Client: Which surface of the target does this nanobody cover?

Consultant: A set of strands, their neighbouring loops and a short stretch of helix on bacterial polyribonucleotide nucleotidyltransferase, possibly just one domain of it. The patch mixes hydrophobic and acidic side chains with exposed backbone. All structures and binding outcomes here are computed, not measured.

Client: The target sequence is: MDFGACVEILPGTEGLLHISQIAEERIANVTDVLKEGDELAVKVIEVDKTGRIRLSRKEVLIAQKAAKS

The starting nanobody is: QVQLVESGGGLVQAGDSLRVSCAGSGFTFSKAYLGWFRQAPGKEREFVASIFRYGLTEYADSVRGRFTISRDNAESMMYLQMNSLKPEDTAVYYCAAKEIPGNIVPIGAGFDYWGQGTQVTVSS

Modelled complex:
């Protein structure tokens, strides 16, 4: 049962990559798309009041497609 | 030799609190991805909570707001504080560890080591 992935974006700094933010398409299982130790580009989309960092790969993919066109 | 040993389980009444503990040895505890799982009779083992190297936590929806995972790297201990317990929380609780996680770790997956479990029973 997977909710997404934990990503160390800098030494000592971790953020949540929620399953809905992994790709533009719907993902049934995180492990179908992500493997432990993958290198992925992610973007910080929110830091909440408690300091939790929320990440998106989906937004990076959208931006990459826009740059190609 | 890697060992994970749970303790602190028991019989409690609905609404009570209970803290279960996990002692880790034989690996670099402070760098590990750690988690709690549980298995009720007749059901598959399910994710309860996890805590990353630097303290990022995640919880199953069924326990969010009631359970708190924590770690004490100096003592090589992980804890699960369980508040507002319900009969549905009755299960064997297992601690788990991934010794050397990468920079991207799917939540609730990839654990290398498992404890033997501690029974938590919540009566109505």
């Amino acid at each position: 049962m997977d909710f997404g992935a934990c990503v160390e974006i800098l030494p000592g700094t971790e953020g949540l990559l929620h399953i809905s933010q992994i790709a533009e398409e719907r993902i049934a299982n995180v492990t179908d798309v992500l493997k432990e130790g993958d290198e992925l580009a992610v973007k910080v989309i929110e830091v909440d009041k408690t300091g939790r960092i929320r990440l998106s790969r989906k937004e990076v993919l959208i931006a990459q497609k826009a740059a190609k066109s | 030799q890697v060992q994970l040993v749970e303790s602190g389980g028991g019989l409690v009444q609905a609404g009570d609190s209970l803290r279960v503990s996990c002692a880790g040895s034989g690996f670099t505890f402070s760098k590990a991805y750690l988690g709690w799982f549980r298995q009720a009779p007749g059901k598959e083992r399910e994710f309860v909570a996890s805590i990353f190297r630097y303290g990022l936590t995640e919880y199953a929806d069924s326990v969010r707001g009631r359970f708190t995972i924590s770690r004490d790297n100096a003592e090589s201990m992980m804890y699960l504080q369980m508040n507002s317990l319900k009969p549905e929380d009755t299960a064997v609780y297992y601690c788990a560890a991934k010794e050397i996680p990468g920079n991207i770790v799917p939540i609730g997956a990839g654990f290398d080591y498992w404890g033997q479990g501690t029974q938590v029973t919540v009566s109505s």

How do they meet?

Consultant: The binder's CDR3 makes backbone hydrogen bonds with target G4, C6 and E8, while CDR2 gathers around target E14. Numbering runs sequentially along each chain, with no antibody scheme. Each mutant is compared with the reference, the best design so far.

Client: In CDR3, V105 pairs its backbone with target C6. Does the V105T mutant still hold on as well?

Consultant: No, it is predicted to hold on less well. The backbone bond survives, but contacts shift elsewhere, with binder F52 leaving target E14. Threonine is about valine's size, so its polarity is the likely problem.

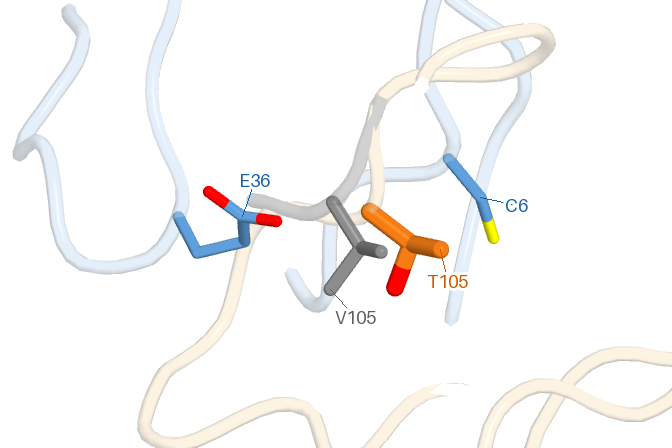
V105T near target C6 and E36, with the old side chain gray, the new one orange and target residues blue. Dashes in these pictures mark polar contacts in a single prediction; the text follows the consensus of the predictions, so the two can differ.

Client: Y54 in CDR2 lies against target G12 and E14. Is Y54H likely to reinforce the interaction?

Consultant: No, the prediction has it badly undermined. No reliable bound arrangement emerges, so contacts cannot explain it. Perhaps the smaller, more polar ring covers this surface poorly.

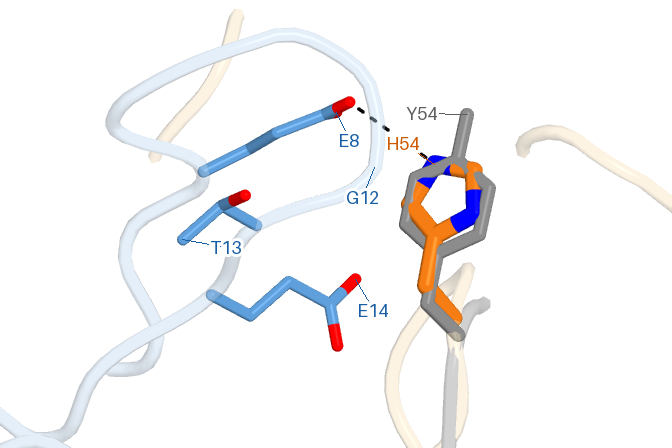
Y54H beside target E8, G12, T13 and E14.

Client: CDR2's F52 touches target C6 and E14, and CDR3's I107 touches target F3, G4 and A5. Would you expect F52L/I107V to help engagement?

Consultant: No, I expect it to hinder engagement severely. The complex cannot be modelled with confidence. Both swaps shrink hydrophobic side chains and may leave gaps, but neither can be blamed alone.

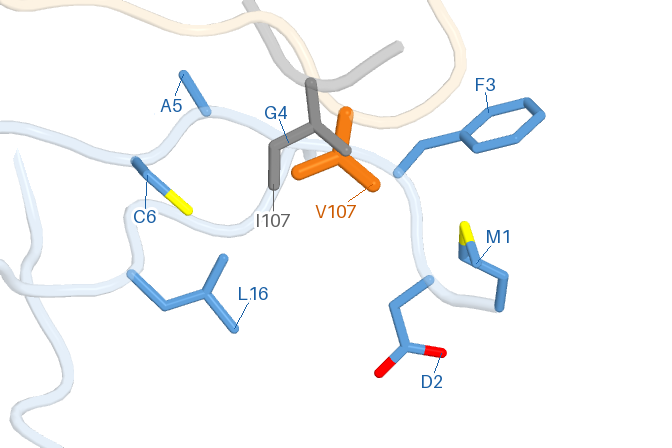
I107V near target M1 through C6 and L16.

Client: Y54L/N103L changes that CDR2 tyrosine and a CDR3 asparagine resting on target E8. Does it favour or disfavour binding?

Consultant: It disfavours predicted binding. L54 touches target G12, T13 and E14, and L103 keeps the backbone bond to target E8. Losing the ring may matter, though this pair cannot separate the swaps.

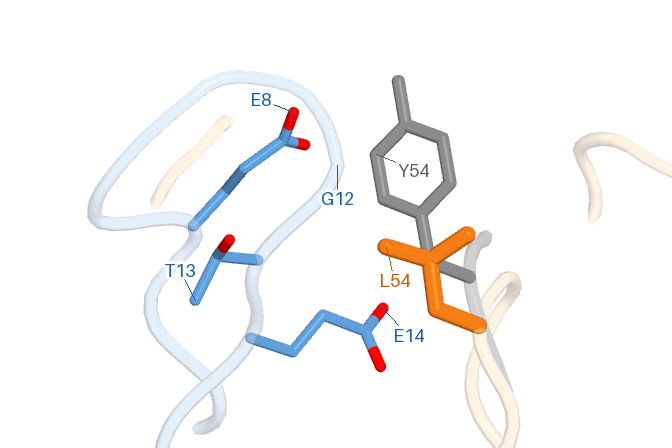
Y54L beside target E8, G12, T13 and E14.

Client: I104 in CDR3 sits against target V7, D38 and L40. Would I104Y bind less well than the reference?

Consultant: No, it is predicted to bind better, and becomes the reference. Tyrosine keeps target V7 and L40, reaches L34 and hydrogen-bonds to the backbone of K35. It probably fills this hydrophobic patch more fully while adding a polar anchor. Binder Y54 also gains a hydrogen bond to target E8.

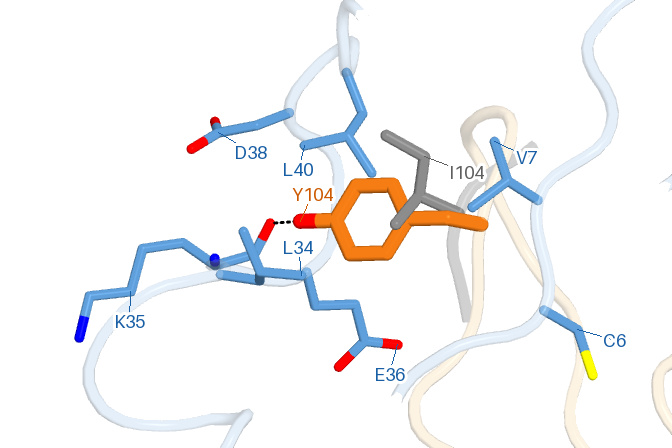
I104Y among target V7, L34, K35, D38 and L40.

Client: CDR2's E58 forms a salt bridge with target R52 but lies near the target's negative D2. After E58Y, is binding more or less avid?

Consultant: Apparently neither; computed binding is about the same, so E58 stays. Tyrosine rests against target D2. Relief of the repulsion may offset the lost bridge.

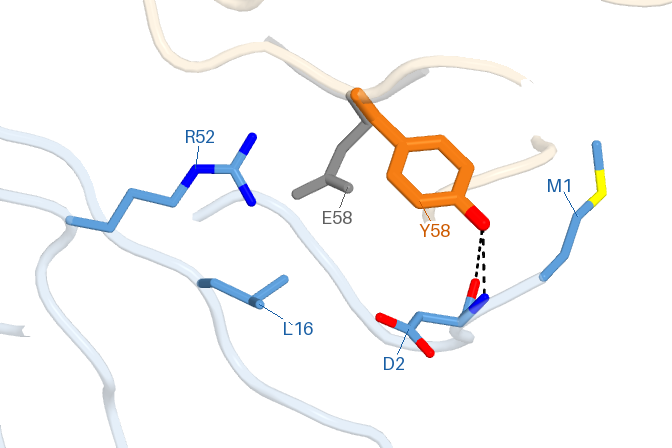
E58Y near target M1, D2, L16 and R52.

Client: Binder Y54 now touches target E8, P11, G12 and E14. Does Y54L alone hold on as well?

Consultant: No, its predicted hold is weaker. Leucine keeps target G12 and E14 but loses P11 and E8, including the hydrogen bond. A flat ring seems to span this surface better than a branched chain.

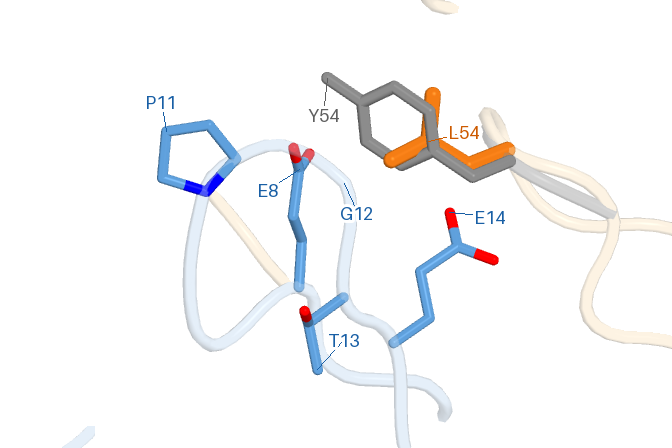
Y54L beside target E8 and P11 through E14.

Client: P101 in CDR3 leans on target E36. Is P101L likely to reinforce the interaction?

Consultant: No, the prediction leaves it much as it is, and the swap is not kept. Leucine touches the same residue, suggesting that proline's rigid ring is not essential here.

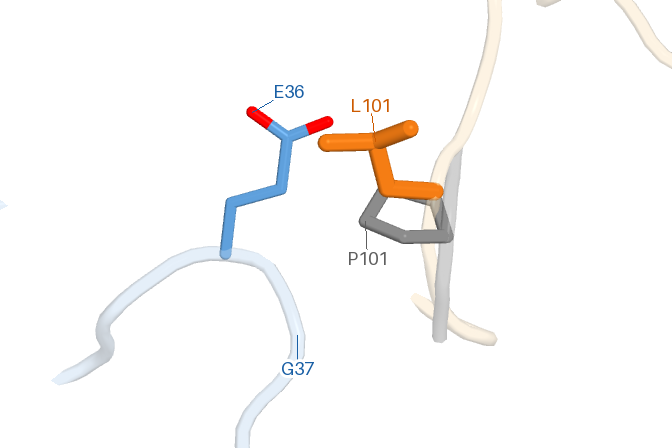
P101L near target E36 and G37.

Client: CDR2's L56 covers target C6, E14 and G15. Would you expect L56N to help?

Consultant: No, I expect it to hinder engagement. Asparagine adds a hydrogen bond to target E14 but gives up C6 and G15. The polar bond probably cannot repay the lost hydrophobic cover.

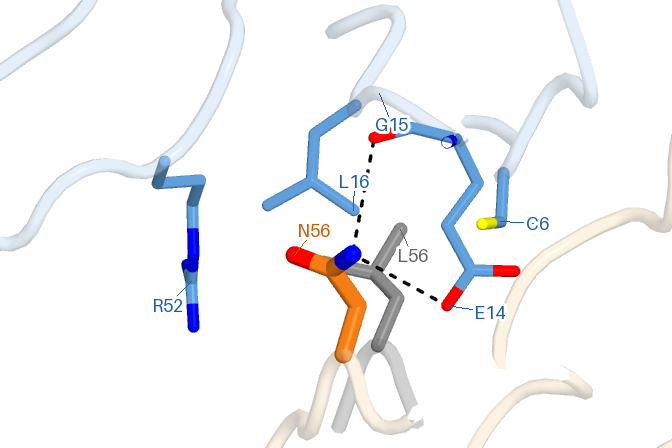
L56N among target C6, E14, G15, L16 and R52.

Client: E58Q/Y104I replaces the glutamate paired with target R52 and the tyrosine reaching target L34 and K35. Does that favour binding?

Consultant: It disfavours binding in the prediction. Q58 only grazes the target, and I104 returns to target V7, D38 and L40, with a backbone bond to G37. Given the earlier gain from I104Y, the reversal is the likelier cause.

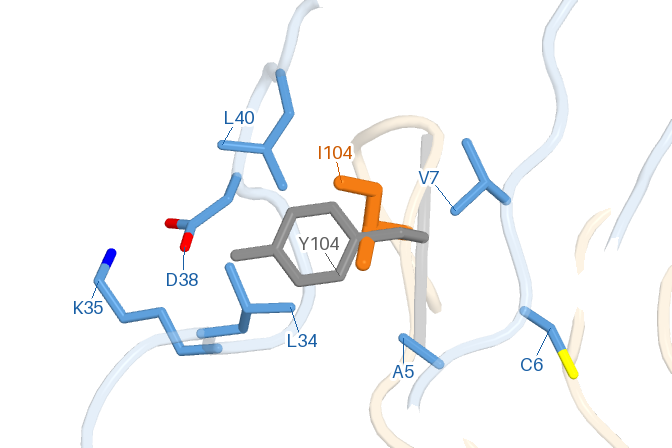
Y104I among target V7, L34, K35, D38 and L40.

Client: Binder Y54 hydrogen-bonds to target E8. Would Y54F, lacking the hydroxyl, bind less well?

Consultant: No, it is predicted to bind about as well, and the reference stands. Phenylalanine loses that bond but still lies against target E8, G12 and E14. The ring therefore seems to matter more than the hydroxyl.

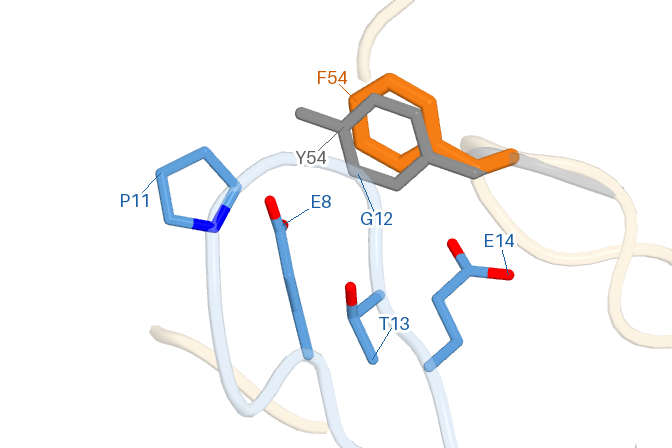
Y54F beside target E8 and P11 through E14.

Client: Binder Y104 nestles against target V7, L34 and L40. After Y104R, is binding more or less avid?

Consultant: Far less avid, by the prediction, with no trustworthy placement to inspect. A positive charge probably suits this hydrophobic patch poorly, despite the acidic residues nearby.

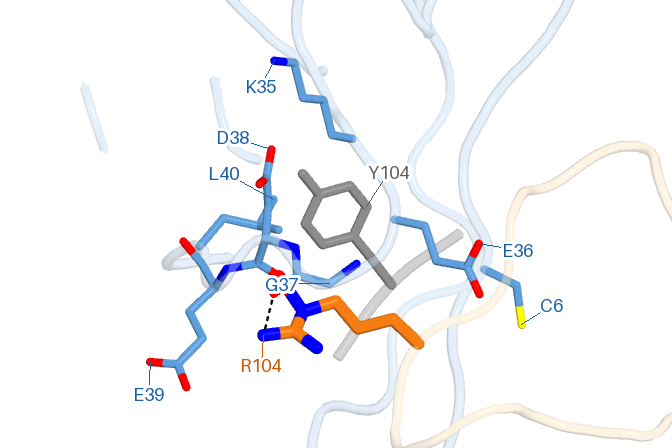
Y104R near target C6 and K35 through L40.

Client: Back to binder V105 and its backbone bond with target C6. Does V105N hold on as well?

Consultant: No, its modelled hold is weaker. The bond persists, but binder F52 loses contact with target V7, E8 and E14. As with threonine, a polar side chain may unsettle the packing around that ring.

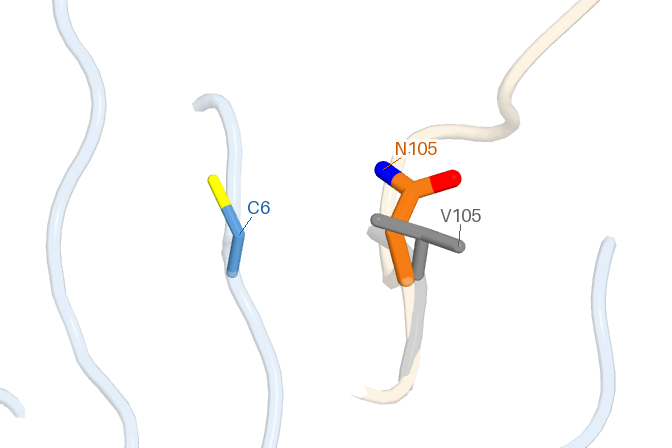
V105N beside target C6.

Client: P106 in CDR3 meets V30 and T31 on the target's helix. Is P106I likely to reinforce the interaction?

Consultant: Yes, it is predicted to, and this mutant becomes the reference. Isoleucine touches the same residues, so its contacts do not explain the gain. It may fit more snugly or let the loop relax.

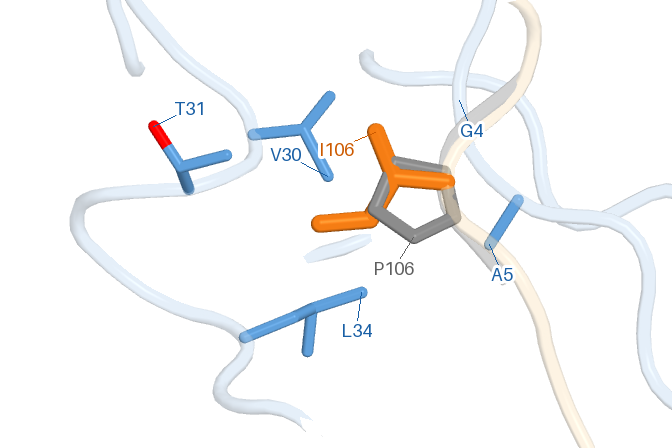
P106I near target G4, A5, V30, T31 and L34.

Client: Binder E58 still bridges to target R52, and binder N103 pairs its backbone with target E8. Would you expect E58Q/N103R to help?

Consultant: Yes, I expect it to help, and both swaps join the reference. Q58 makes only glancing contact, R103 keeps the backbone bond, and binder I106 now reaches target L34 and E36. A more positive binder may suit this acidic surface, but no new salt bridge appears, and neither swap earns the credit alone.

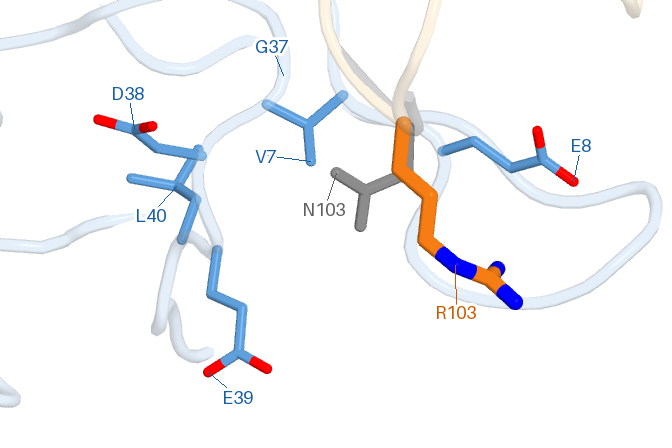
N103R near target V7, E8 and G37 through L40.

Client: Binder Y54 rests on target E8, G12 and E14. Does enlarging it with Y54W favour or disfavour binding?

Consultant: It disfavours computed binding. Tryptophan keeps those contacts, hydrogen-bonds to target E8 and adds P11, while binder V105 loses its packing against target C6. That offers no clear explanation, though the bulk may disturb the fit.

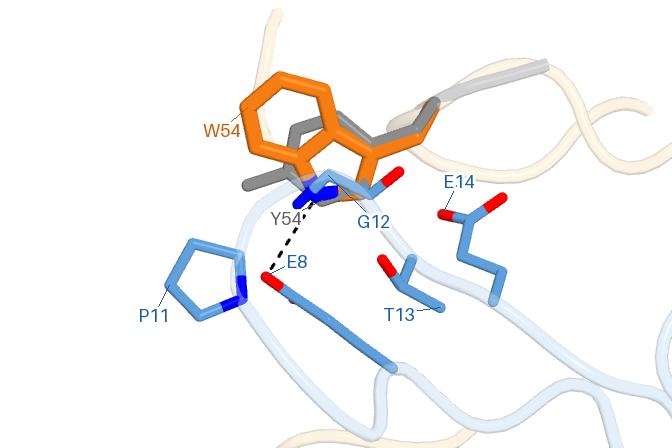
Y54W beside target E8 and P11 through E14.

Client: Binder L56 still spans target C6, E14 and G15. Would L56A bind less well than the reference?

Consultant: Yes, far less well, in the prediction. Alanine retains only target E14, and binder T57 loses its backbone hydrogen bond with target R52. Together with L56N, this suggests that leucine's hydrophobic reach is important.

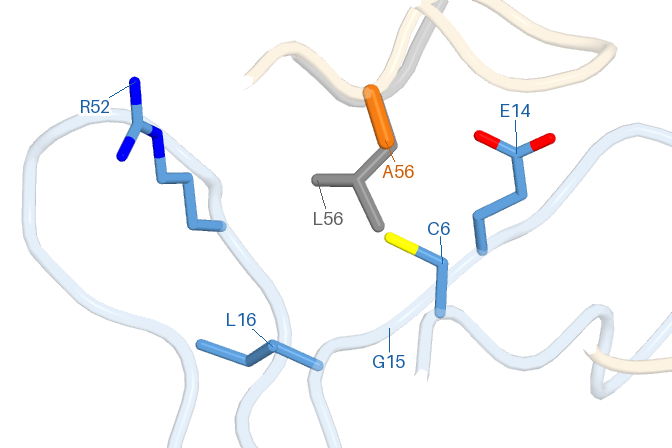
L56A among target C6, E14, G15, L16 and R52.

Client: Binder F52 touches target C6, V7 and E14, while CDR3's K98 forms a salt bridge with target E36. After F52K/K98H, is binding more or less avid?

Consultant: Much less avid, as modelled, and no dependable complex emerges. Burying a lysine or losing the bridge could each be costly, and their effects cannot be separated.

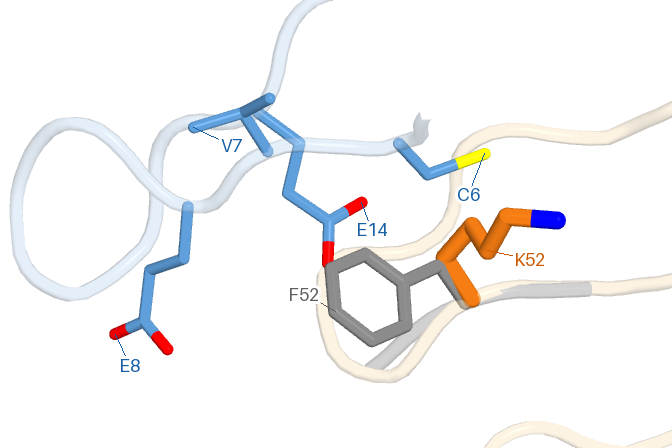
F52K near target C6, V7, E8 and E14, with the mutant laid onto the earlier design's pose.

Client: CDR2's R53 forms a salt bridge with target E8, and CDR3's A109 just brushes target E36. Does R53N/A109N hold on as well?

Consultant: No, it is predicted to hold on less well. N53 keeps a backbone bond with target E14, but the bridge goes, as does binder Y54's hydrogen bond to target E8. N109 remains peripheral, so R53N is the likelier cause, though it is not tested alone.

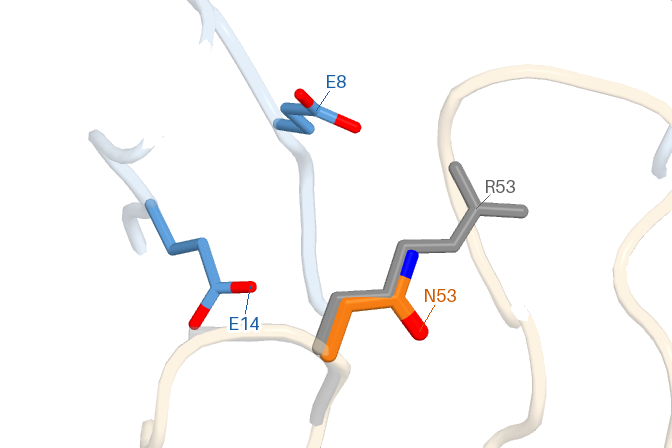
R53N beside target E8 and E14.

Client: Which design comes out best overall?

Consultant: The one carrying E58Q/N103R/I104Y/P106I. Its interface is confidently modelled, and its predicted binding is far better than the starting design's.

Its sequence is: QVQLVESGGGLVQAGDSLRVSCAGSGFTFSKAYLGWFRQAPGKEREFVASIFRYGLTQYADSVRGRFTISRDNAESMMYLQMNSLKPEDTAVYYCAAKEIPGRYVIIGAGFDYWGQGTQVTVSS

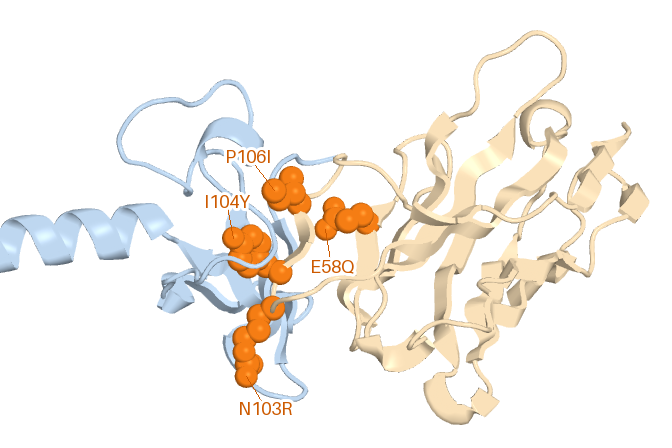
The final complex, with the target pale blue, the binder pale orange and side chains that differ from the start as orange spheres.

Client: So what does this target want from a binder?

Consultant: The predictions favour a CDR3 that pairs its backbone with target G4, C6 and E8 and presents largely hydrophobic side chains. That means tyrosine at 104 for the patch around target V7, L34 and L40, valine at 105, and isoleucine at 106 against the helix. In CDR2, they favour tyrosine or phenylalanine at 54 and leucine at 56.

Evidence from paired swaps is less direct, but supports keeping binder F52 and I107 for packing, keeping R53 and K98 opposite target E8 and E36, and adopting binder Q58 with R103. Binder positions 58 and 101 show some tolerance.

The predictions argue against polar side chains at 105, small or polar ones at 56, and histidine, leucine or tryptophan at 54. Positive charge appears useful beside the target's acidic residues, but should be kept away from the hydrophobic patch that binder position 104 fills.